# Reshaping a nanobody against a PurP N-terminal domain protein

The nanobody covers a patch of strand, helix and loop on its target, an IMP biosynthesis enzyme PurP N-terminal domain-containing protein from Nitrososphaerota. The patch mixes hydrophobic side chains with lysines and acidic residues.

Target sequence: MIKRSEMQKIASEYTDPKIGVLGSHSALEIMDGAKDEDFETVVYCQKGREVPYQRFNRIADEIKIVKKFKDMASPANQKLMRENNTIIVPHRSLTAYLGYDILENKLKVPIFGNRKLFQAEGKEKIREISIIC

Starting nanobody: QVQLQESGGGLVQAGGSLRLSCTTSGLTSSIDAISWFRQAPGEEREFVGAISWLGRYTDYADSVKGRFTISRDNAKNTFYLQMNSLKTEDTAVYYCAAVSGLYYREDDGLDYWGQGTQVTVSS

Predicted complex (target, then binder):
Amino acid sequence: MIKRSEMQKIASEYTDPKIGVLGSHSALEIMDGAKDEDFETVVYCQKGREVPYQRFNRIADEIKIVKKFKDMASPANQKLMRENNTIIVPHRSLTAYLGYDILENKLKVPIFGNRKLFQAEGKEKIREISIIC
Amino acid sequence: QVQLQESGGGLVQAGGSLRLSCTTSGLTSSIDAISWFRQAPGEEREFVGAISWLGRYTDYADSVKGRFTISRDNAKNTFYLQMNSLKTEDTAVYYCAAVSGLYYREDDGLDYWGQGTQVTVSS
């Protein structure tokens, strides 16, 4: 099981954290909220599904292609996401895309555990006291 | 504007070594990796290896693992493919490509490609 403290340490070492979201129904709304809080955003889209984010490039700062969402859990892809200072914002389908075992035991990429972070805090607060799962 | 240019190709004897360069310009922080691909005549283009943007992580095709090494220079604008213990089956046009995404092992959907450099390995 991945420890919260390990993820908090990883996130604390990020130089300019980016808010990452899986390209799905709520992705544009989540990224719009992140932009309101002055974060850079990255959307991970399955190949062939990127057009909405290309059209809303003011909201989606980076568009990253994945073949299947499960491929994000490969060790190589996790290293790339951490190298890109990515903190993933979960929405209700994160478990549906990645599965319980991946999320609990294999995905060593920081995930926000508290939705309030976009409403109350700036980048500096996220680096210092973010709830990372 | 992102541009990539390969160089260093040529003729080399089997068992020999060659170093290819990929000189880049206009790369942004949105680039995740630089990938090397190769294409022999009549074959599909195949993955050779990749290096992450910061140079901290590498990945290689099984056919070249242990023989080829990818690195990045200190100026961060040139990437190298060091090819050792070359075999005649390594004969191909070698391409570098810039990858924005988690999809660096596949040749479809990559945005930026070099023109290629020919490597010929003689027996």
């Amino acid at each position: 099981m991945i420890k919260r403290s390990e993820m908090q340490k990883i996130a604390s070492e990020y130089t300019d954290p980016k808010i990452g979201v899986l390209g799905s129904h709520s992705a544009l709304e989540i990224m719009d909220g992140a932009k309101d809080e002055d974060f850079e955003t990255v959307v991970y889209c399955q190949k062939g599904r990127e057009v909405p984010y290309q059209r809303f490039n003011r909201i989606a700062d980076e568009i990253k292609i994945v073949k299947k969402f499960k491929d994000m859990a490969s060790p190589a892809n996790q290293k790339l996401m951490r190298e890109n200072n990515t903190i993933i914002v979960p929405h209700r389908s994160l478990t549906a895309y990645l599965g319980y075992d991946i999320l609990e035991n294999k995905l060593k990429v920081p995930i926000f555990g508290n939705r309030k972070l976009f409403q109350a805090e700036g980048k500096e607060k996220i680096r210092e006291i973010s709830i990372i799962c | 504007q992102v541009q990539l240019q390969e160089s260093g190709g040529g003729l080399v004897q089997a068992g020999g070594s060659l170093r290819l360069s990929c000189t880049t310009s206009g790369l942004t922080s949105s680039i995740d990796a630089i990938s090397w691909f190769r294409q022999a005549p009549g074959e599909e283009r195949e993955f050779v290896g990749a290096i992450s943007w910061l140079g901290r992580y590498t990945d290689y095709a099984d056919s070249v693992k242990g023989r080829f090494t990818i690195s990045r220079d200190n100026a961060k604008n040139t990437f190298y493919l060091q090819m050792n213990s070359l075999k005649t089956e390594d004969t191909a046009v070698y391409y570098c490509a810039a990858v924005s995404g988690l999809y660096y092992r596949e040749d479809d959907g990559l945005d930026y490609w070099g023109q290629g450099t020919q490597v010929t390995v003689s027996s």

Numbering runs sequentially along each chain, not by an antibody scheme. Every structure and binding verdict here comes from computation rather than experiment. Each mutant is built on the baseline, the best design so far, and judged against it.

## 1. S29Y

Q: How does S29Y compare with the starting baseline?

A: It probably underperforms. In CDR1, S29 only brushes target K18 and N84. With tyrosine there, the nanobody has no reliably modelled placement. The ring may be too bulky, but no contact confirms this. S29 stays.

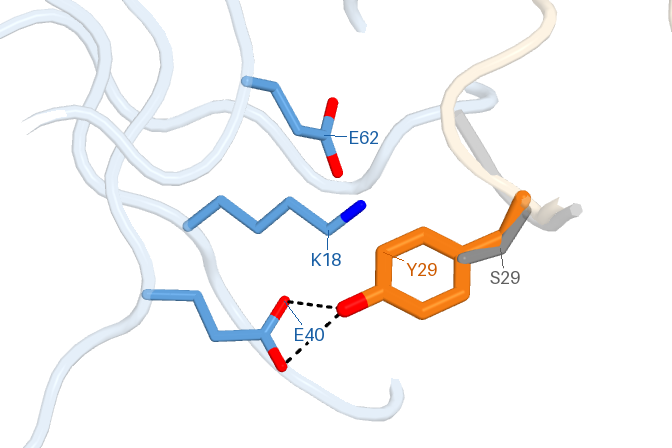
S29Y near target K18, E40 and E62, with the old side chain gray, the new one orange and target residues blue. The close-ups each come from a single predicted structure, whose polar contacts are dashed; the discussion ignores those that don't recur across predictions.

## 2. S30D and R56E

Q: Do S30D and R56E make a better binder?

A: No, a far worse one is predicted. CDR1's S30 rests against target E62 and hydrogen-bonds through its backbone to target K64, while CDR2's R56 grazes target E83. The mutant's docking is uncertain. Both swaps put acids near glutamates, suggesting repulsion, though neither can be blamed alone. Both are dropped.

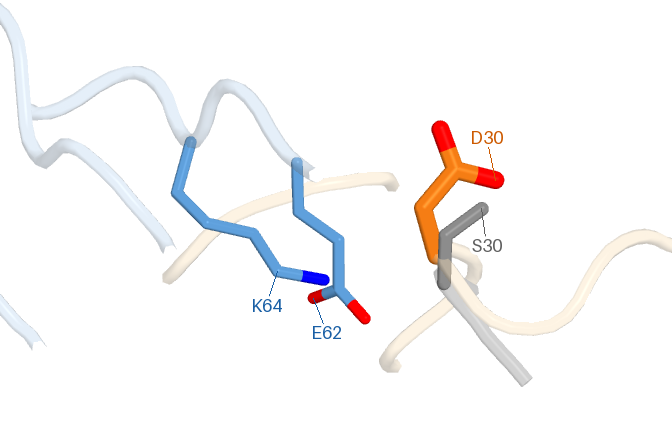
S30D laid onto the earlier design's pose, with target E62 and K64.

## 3. W53D

Q: Good or bad for binding: W53D?

A: Bad, by prediction. W53 in CDR2 makes a backbone hydrogen bond to target E83, and the mutant yields no dependable complex. Tryptophan may support the loop's shape, or E83 may repel the aspartate. W53 stays.

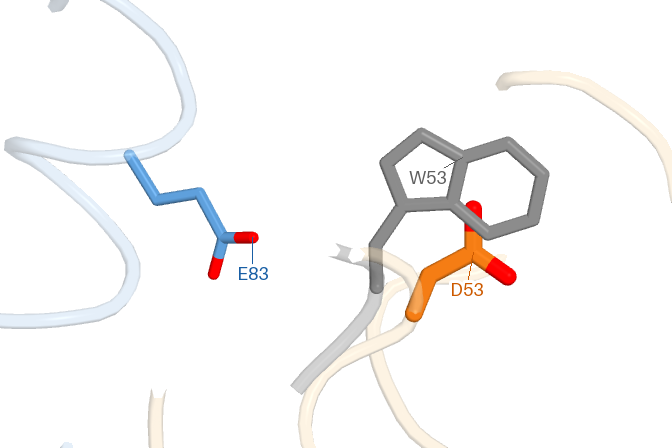
W53D with target E83.

## 4. L110A

Q: How does L110A fare against the baseline?

A: It probably outperforms it, and is carried forward. Neither residue at this CDR3 position touches the target consistently. However, binder Y103 gains a backbone-to-backbone hydrogen bond with target I65 and packing against I65 and V66. The smaller side chain may let the loop settle along the target strand.

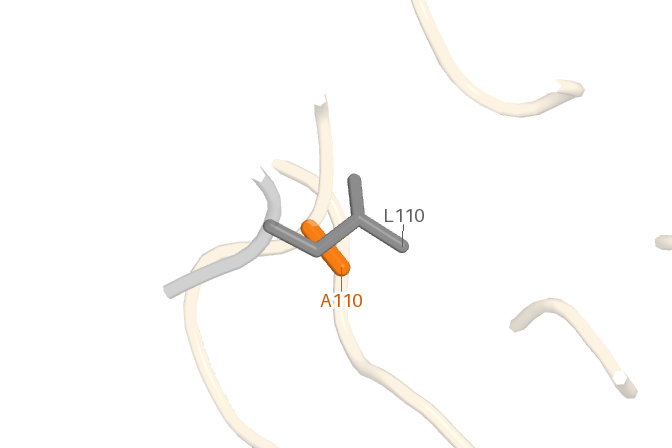
L110A, with no target residue close enough to draw.

## 5. Y57P

Q: Does Y57P improve the binder?

A: No, it is expected to be far worse. Y57 in CDR2 lies against target K79 and E83, whereas the mutant finds no convincing fit. Proline removes the aromatic ring and constrains the backbone, and either could unsettle contact with the helix. Y57 stays.

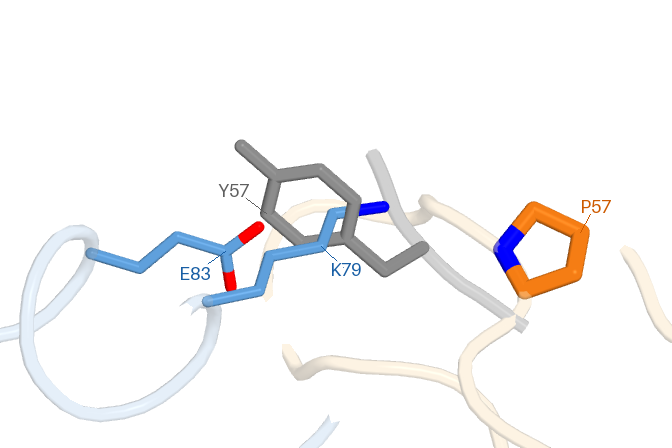
Y57P with target K79 and E83.

## 6. S100N

Q: Good or bad for binding: S100N?

A: Good, as modelled, and it joins L110A in the baseline. S100 in CDR3 only skims target I63, K64 and I65. Asparagine hydrogen-bonds to K64 and to the backbone of I63. Its longer side chain, able to donate and accept hydrogen bonds, seems to span a gap that serine cannot.

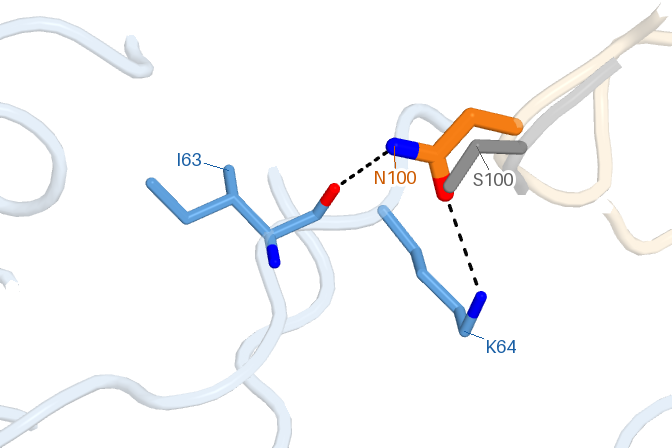
S100N with target I63 and K64.

## 7. L54V and Y103N

Q: How do L54V and Y103N compare with the baseline?

A: They probably underperform by a wide margin, and are dropped. In CDR2, V54 still touches target E83, but both it and binder W53 lose their backbone hydrogen bonds to that residue. In CDR3, N103 still meets target V66 and K67 and adds a bond to K67's backbone. It loses tyrosine's packing against target K47 and I65, along with the backbone pairing to I65. Either loop's losses could be responsible.

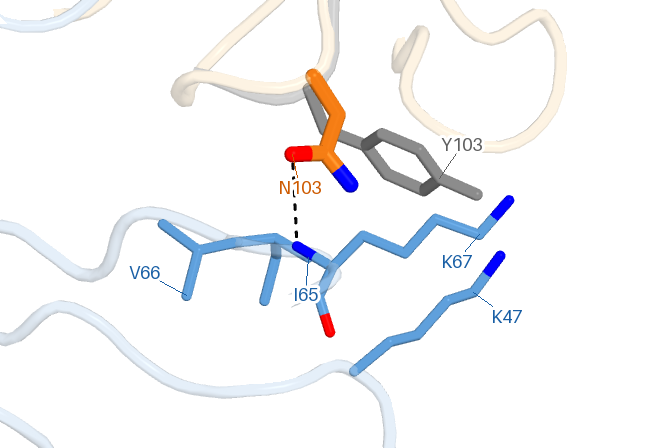
Y103N with target K47, I65, V66 and K67.

## 8. L54K

Q: Does L54K make a better binder?

A: No, predicted binding is about the same, so L54 stays. Lysine preserves both the packing and the backbone hydrogen bond with target E83. Its hydrocarbon stem may stand in for leucine, while its charge brings no evident benefit.

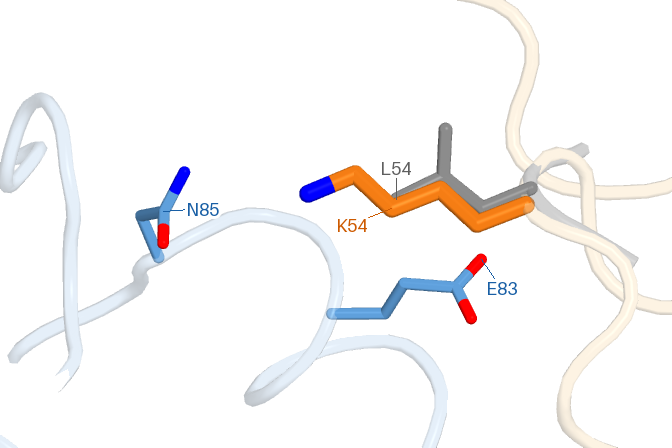
L54K with target E83 and N85.

## 9. L54N

Q: Good or bad for binding: L54N?

A: Very bad, by prediction, and it is discarded. Leucine's hold on target E83 gives way to an unresolved binding position. Since lysine is tolerated, this site may need a length of hydrocarbon that asparagine lacks.

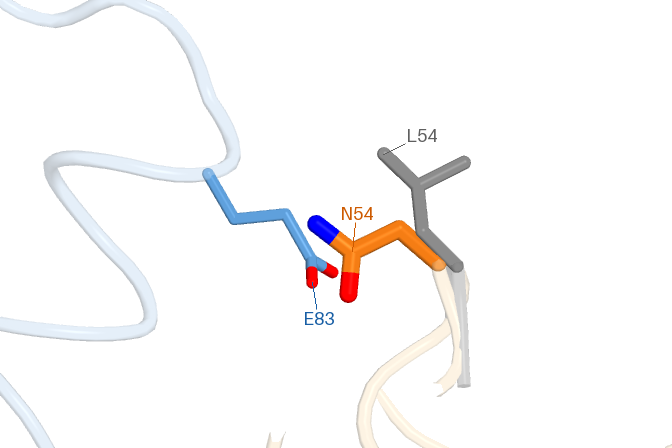
L54N laid onto the earlier design's pose, with target E83.

## 10. S52K and Y57Q

Q: How do S52K and Y57Q fare against the baseline?

A: They probably fall far short. In CDR2, S52 hydrogen-bonds to target E83, and Y57 leans on target K79 and E83. The mutant cannot be placed with confidence. Lysine may crowd serine's space, or the missing ring may matter, as Y57P also suggests. Neither swap is kept.

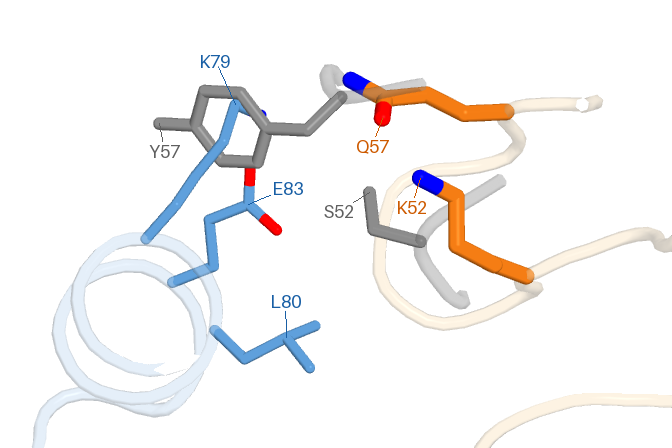
S52K and Y57Q with target K79, L80 and E83.

## 11. S30R and R56H

Q: Do S30R and R56H improve the binder?

A: No, it is predicted to be worse. R30 keeps the backbone bond to target K64, packs against target E62 and hydrogen-bonds to the backbone of target D61. H56, like arginine, hardly reaches target E83. Meanwhile, binder N100 loses its bond to target I63, which may offset the added contacts. Both swaps are dropped.

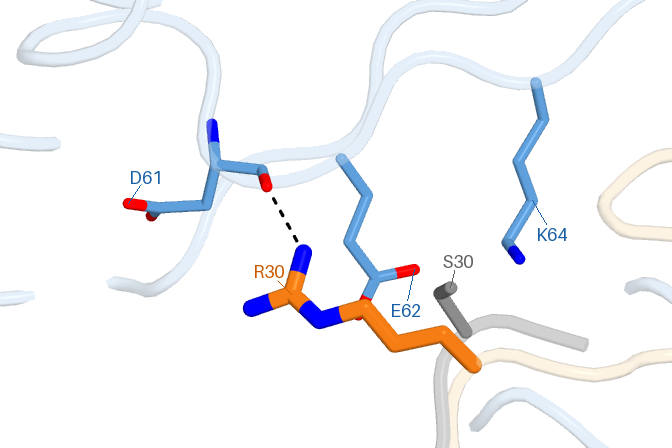
S30R with target D61, E62 and K64.

## 12. S30E

Q: Good or bad for binding: S30E?

A: Very bad, as computed, so S30 stays. The backbone bond to target K64 survives and binder Y104 gains contact with target A76, but binder N100 again loses its bond to target I63. Larger residues at position 30 may disturb the fit, with acids further penalized near target E62.

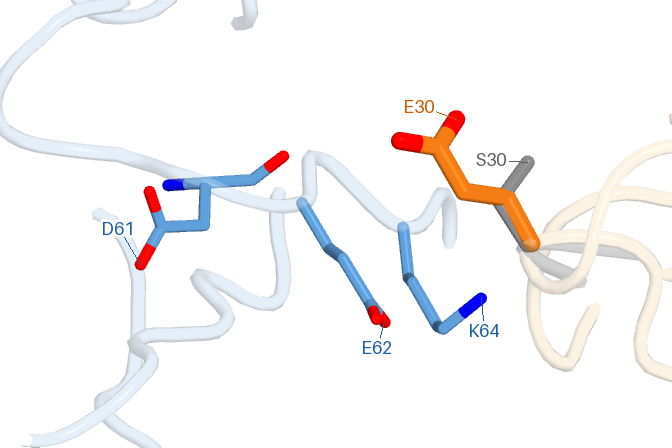
S30E with target D61, E62 and K64.

## 13. L102R

Q: How does L102R compare with the baseline?

A: It probably does far worse, and is rejected. L102 in CDR3 nestles among target Y44, V66, M72, N77, L80 and M81, pairing its backbone with target I65. Arginine leaves no trustworthy binding arrangement, plausibly because a long, charged side chain suits this largely hydrophobic pocket poorly.

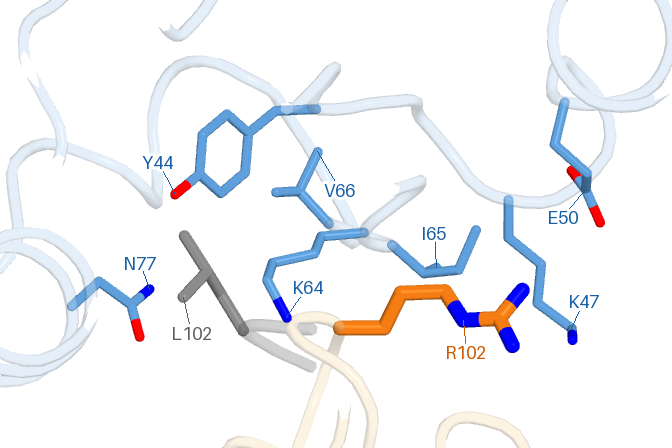
L102R laid onto the earlier design's pose, with target residues including Y44, I65, V66 and N77.

## 14. L102H

Q: Does L102H make a better binder?

A: No, a far worse one is expected. Leucine's pocket contacts give way to an uncertain placement. Histidine is shorter than arginine and usually neutral, so polarity or shape may be enough to spoil the fit. L102 stays.

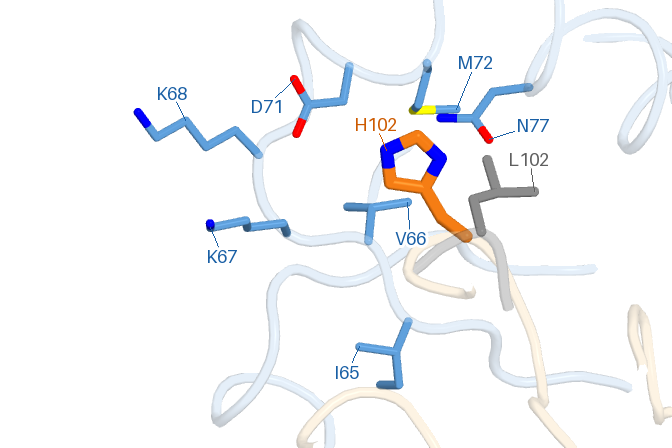
L102H laid onto the earlier design's pose, with target residues including V66, D71, M72 and N77.

## 15. R56S and L102Y

Q: Good or bad for binding: R56S with L102Y?

A: Very bad, by prediction, and the baseline stands. R56 scarcely meets target E83, while L102 occupies the pocket. With both replaced, no credible complex emerges. An oversized tyrosine would fit the other results at position 102, but this mutant does not isolate it.

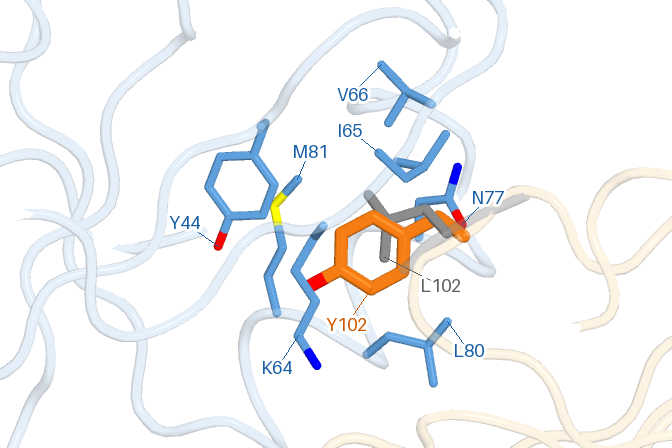
L102Y with target residues including Y44, V66, L80 and M81.

## 16. D32T and R56S

Q: How do D32T and R56S fare against the baseline?

A: They probably outperform it, and both are carried forward. In CDR1, D32's packing and salt bridge with target K64 become a hydrogen bond from T32. S56 hydrogen-bonds to target E83, which arginine only grazed.

The nanobody also shifts. Binder S30 gains packing against target E62, binder Y57 meets target A76, and binder N100 trades its bond to target I63 for a backbone bond to K64. Binder W53 and L54 lose their backbone bonds to E83. Small hydroxyl side chains may suit this new seating, but neither swap earns the credit alone.

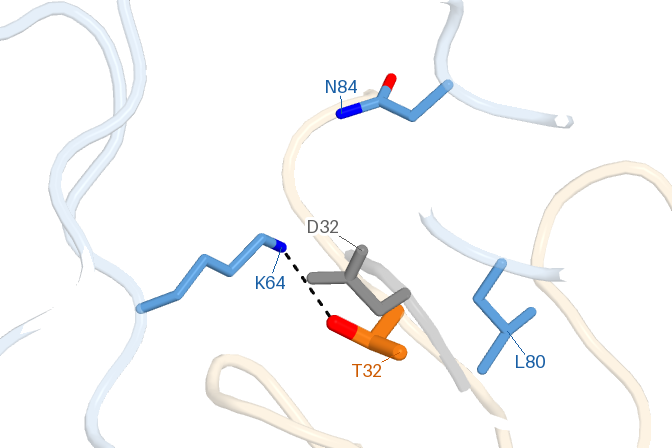
D32T with target K64, L80 and N84.

## 17. E106D

Q: Does E106D improve the binder?

A: No, it is predicted to be worse, so E106 stays. Either acid at this CDR3 position forms a salt bridge with target K67. Aspartate is one carbon shorter, but the contacts do not explain the loss.

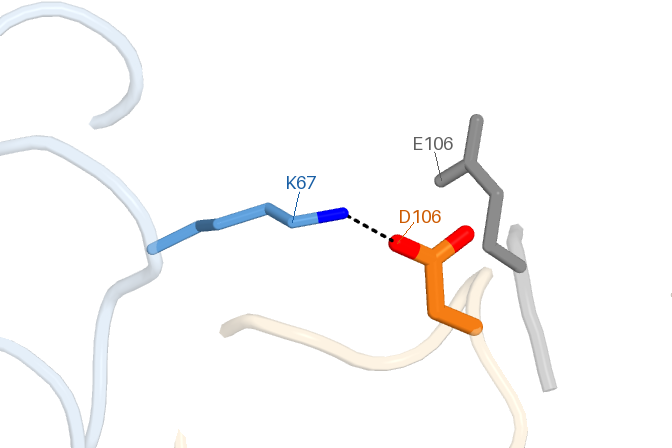
E106D with target K67.

## What this target wants

The best design carries D32T, R56S, S100N and L110A. It has a confidently modelled interface and is predicted to bind far better than the start.

Final nanobody: QVQLQESGGGLVQAGGSLRLSCTTSGLTSSITAISWFRQAPGEEREFVGAISWLGSYTDYADSVKGRFTISRDNAKNTFYLQMNSLKTEDTAVYYCAAVNGLYYREDDGADYWGQGTQVTVSS

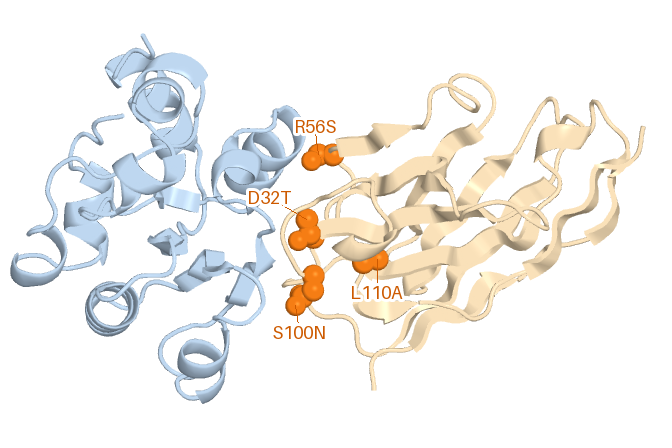
The final complex, with the target pale blue, the binder pale orange and side chains that differ from the start as orange spheres.

The predictions favor leucine at binder position 102, which in this design sits among target Y44, V66, D71, M72 and N77 and pairs with the backbone of I65. Beside it, Y103 now lies against target A76 and L80, and Y104 against target K67 and D71. Binder E106 and D108 form salt bridges with K67, with glutamate preferred at 106.

Around target K64, they favor compact polar binder residues: S30, T32 (tested only with S56) and N100. Facing the target helix, they favor serine at 56 and tyrosine at 57. Before the shift in seating, leucine or lysine serves at 54. Alanine at 110 appears to help indirectly.

They disfavor charged or ring-bearing residues at 102, acids at 30 or 53, tyrosine at 29, asparagine at 54 and proline at 57.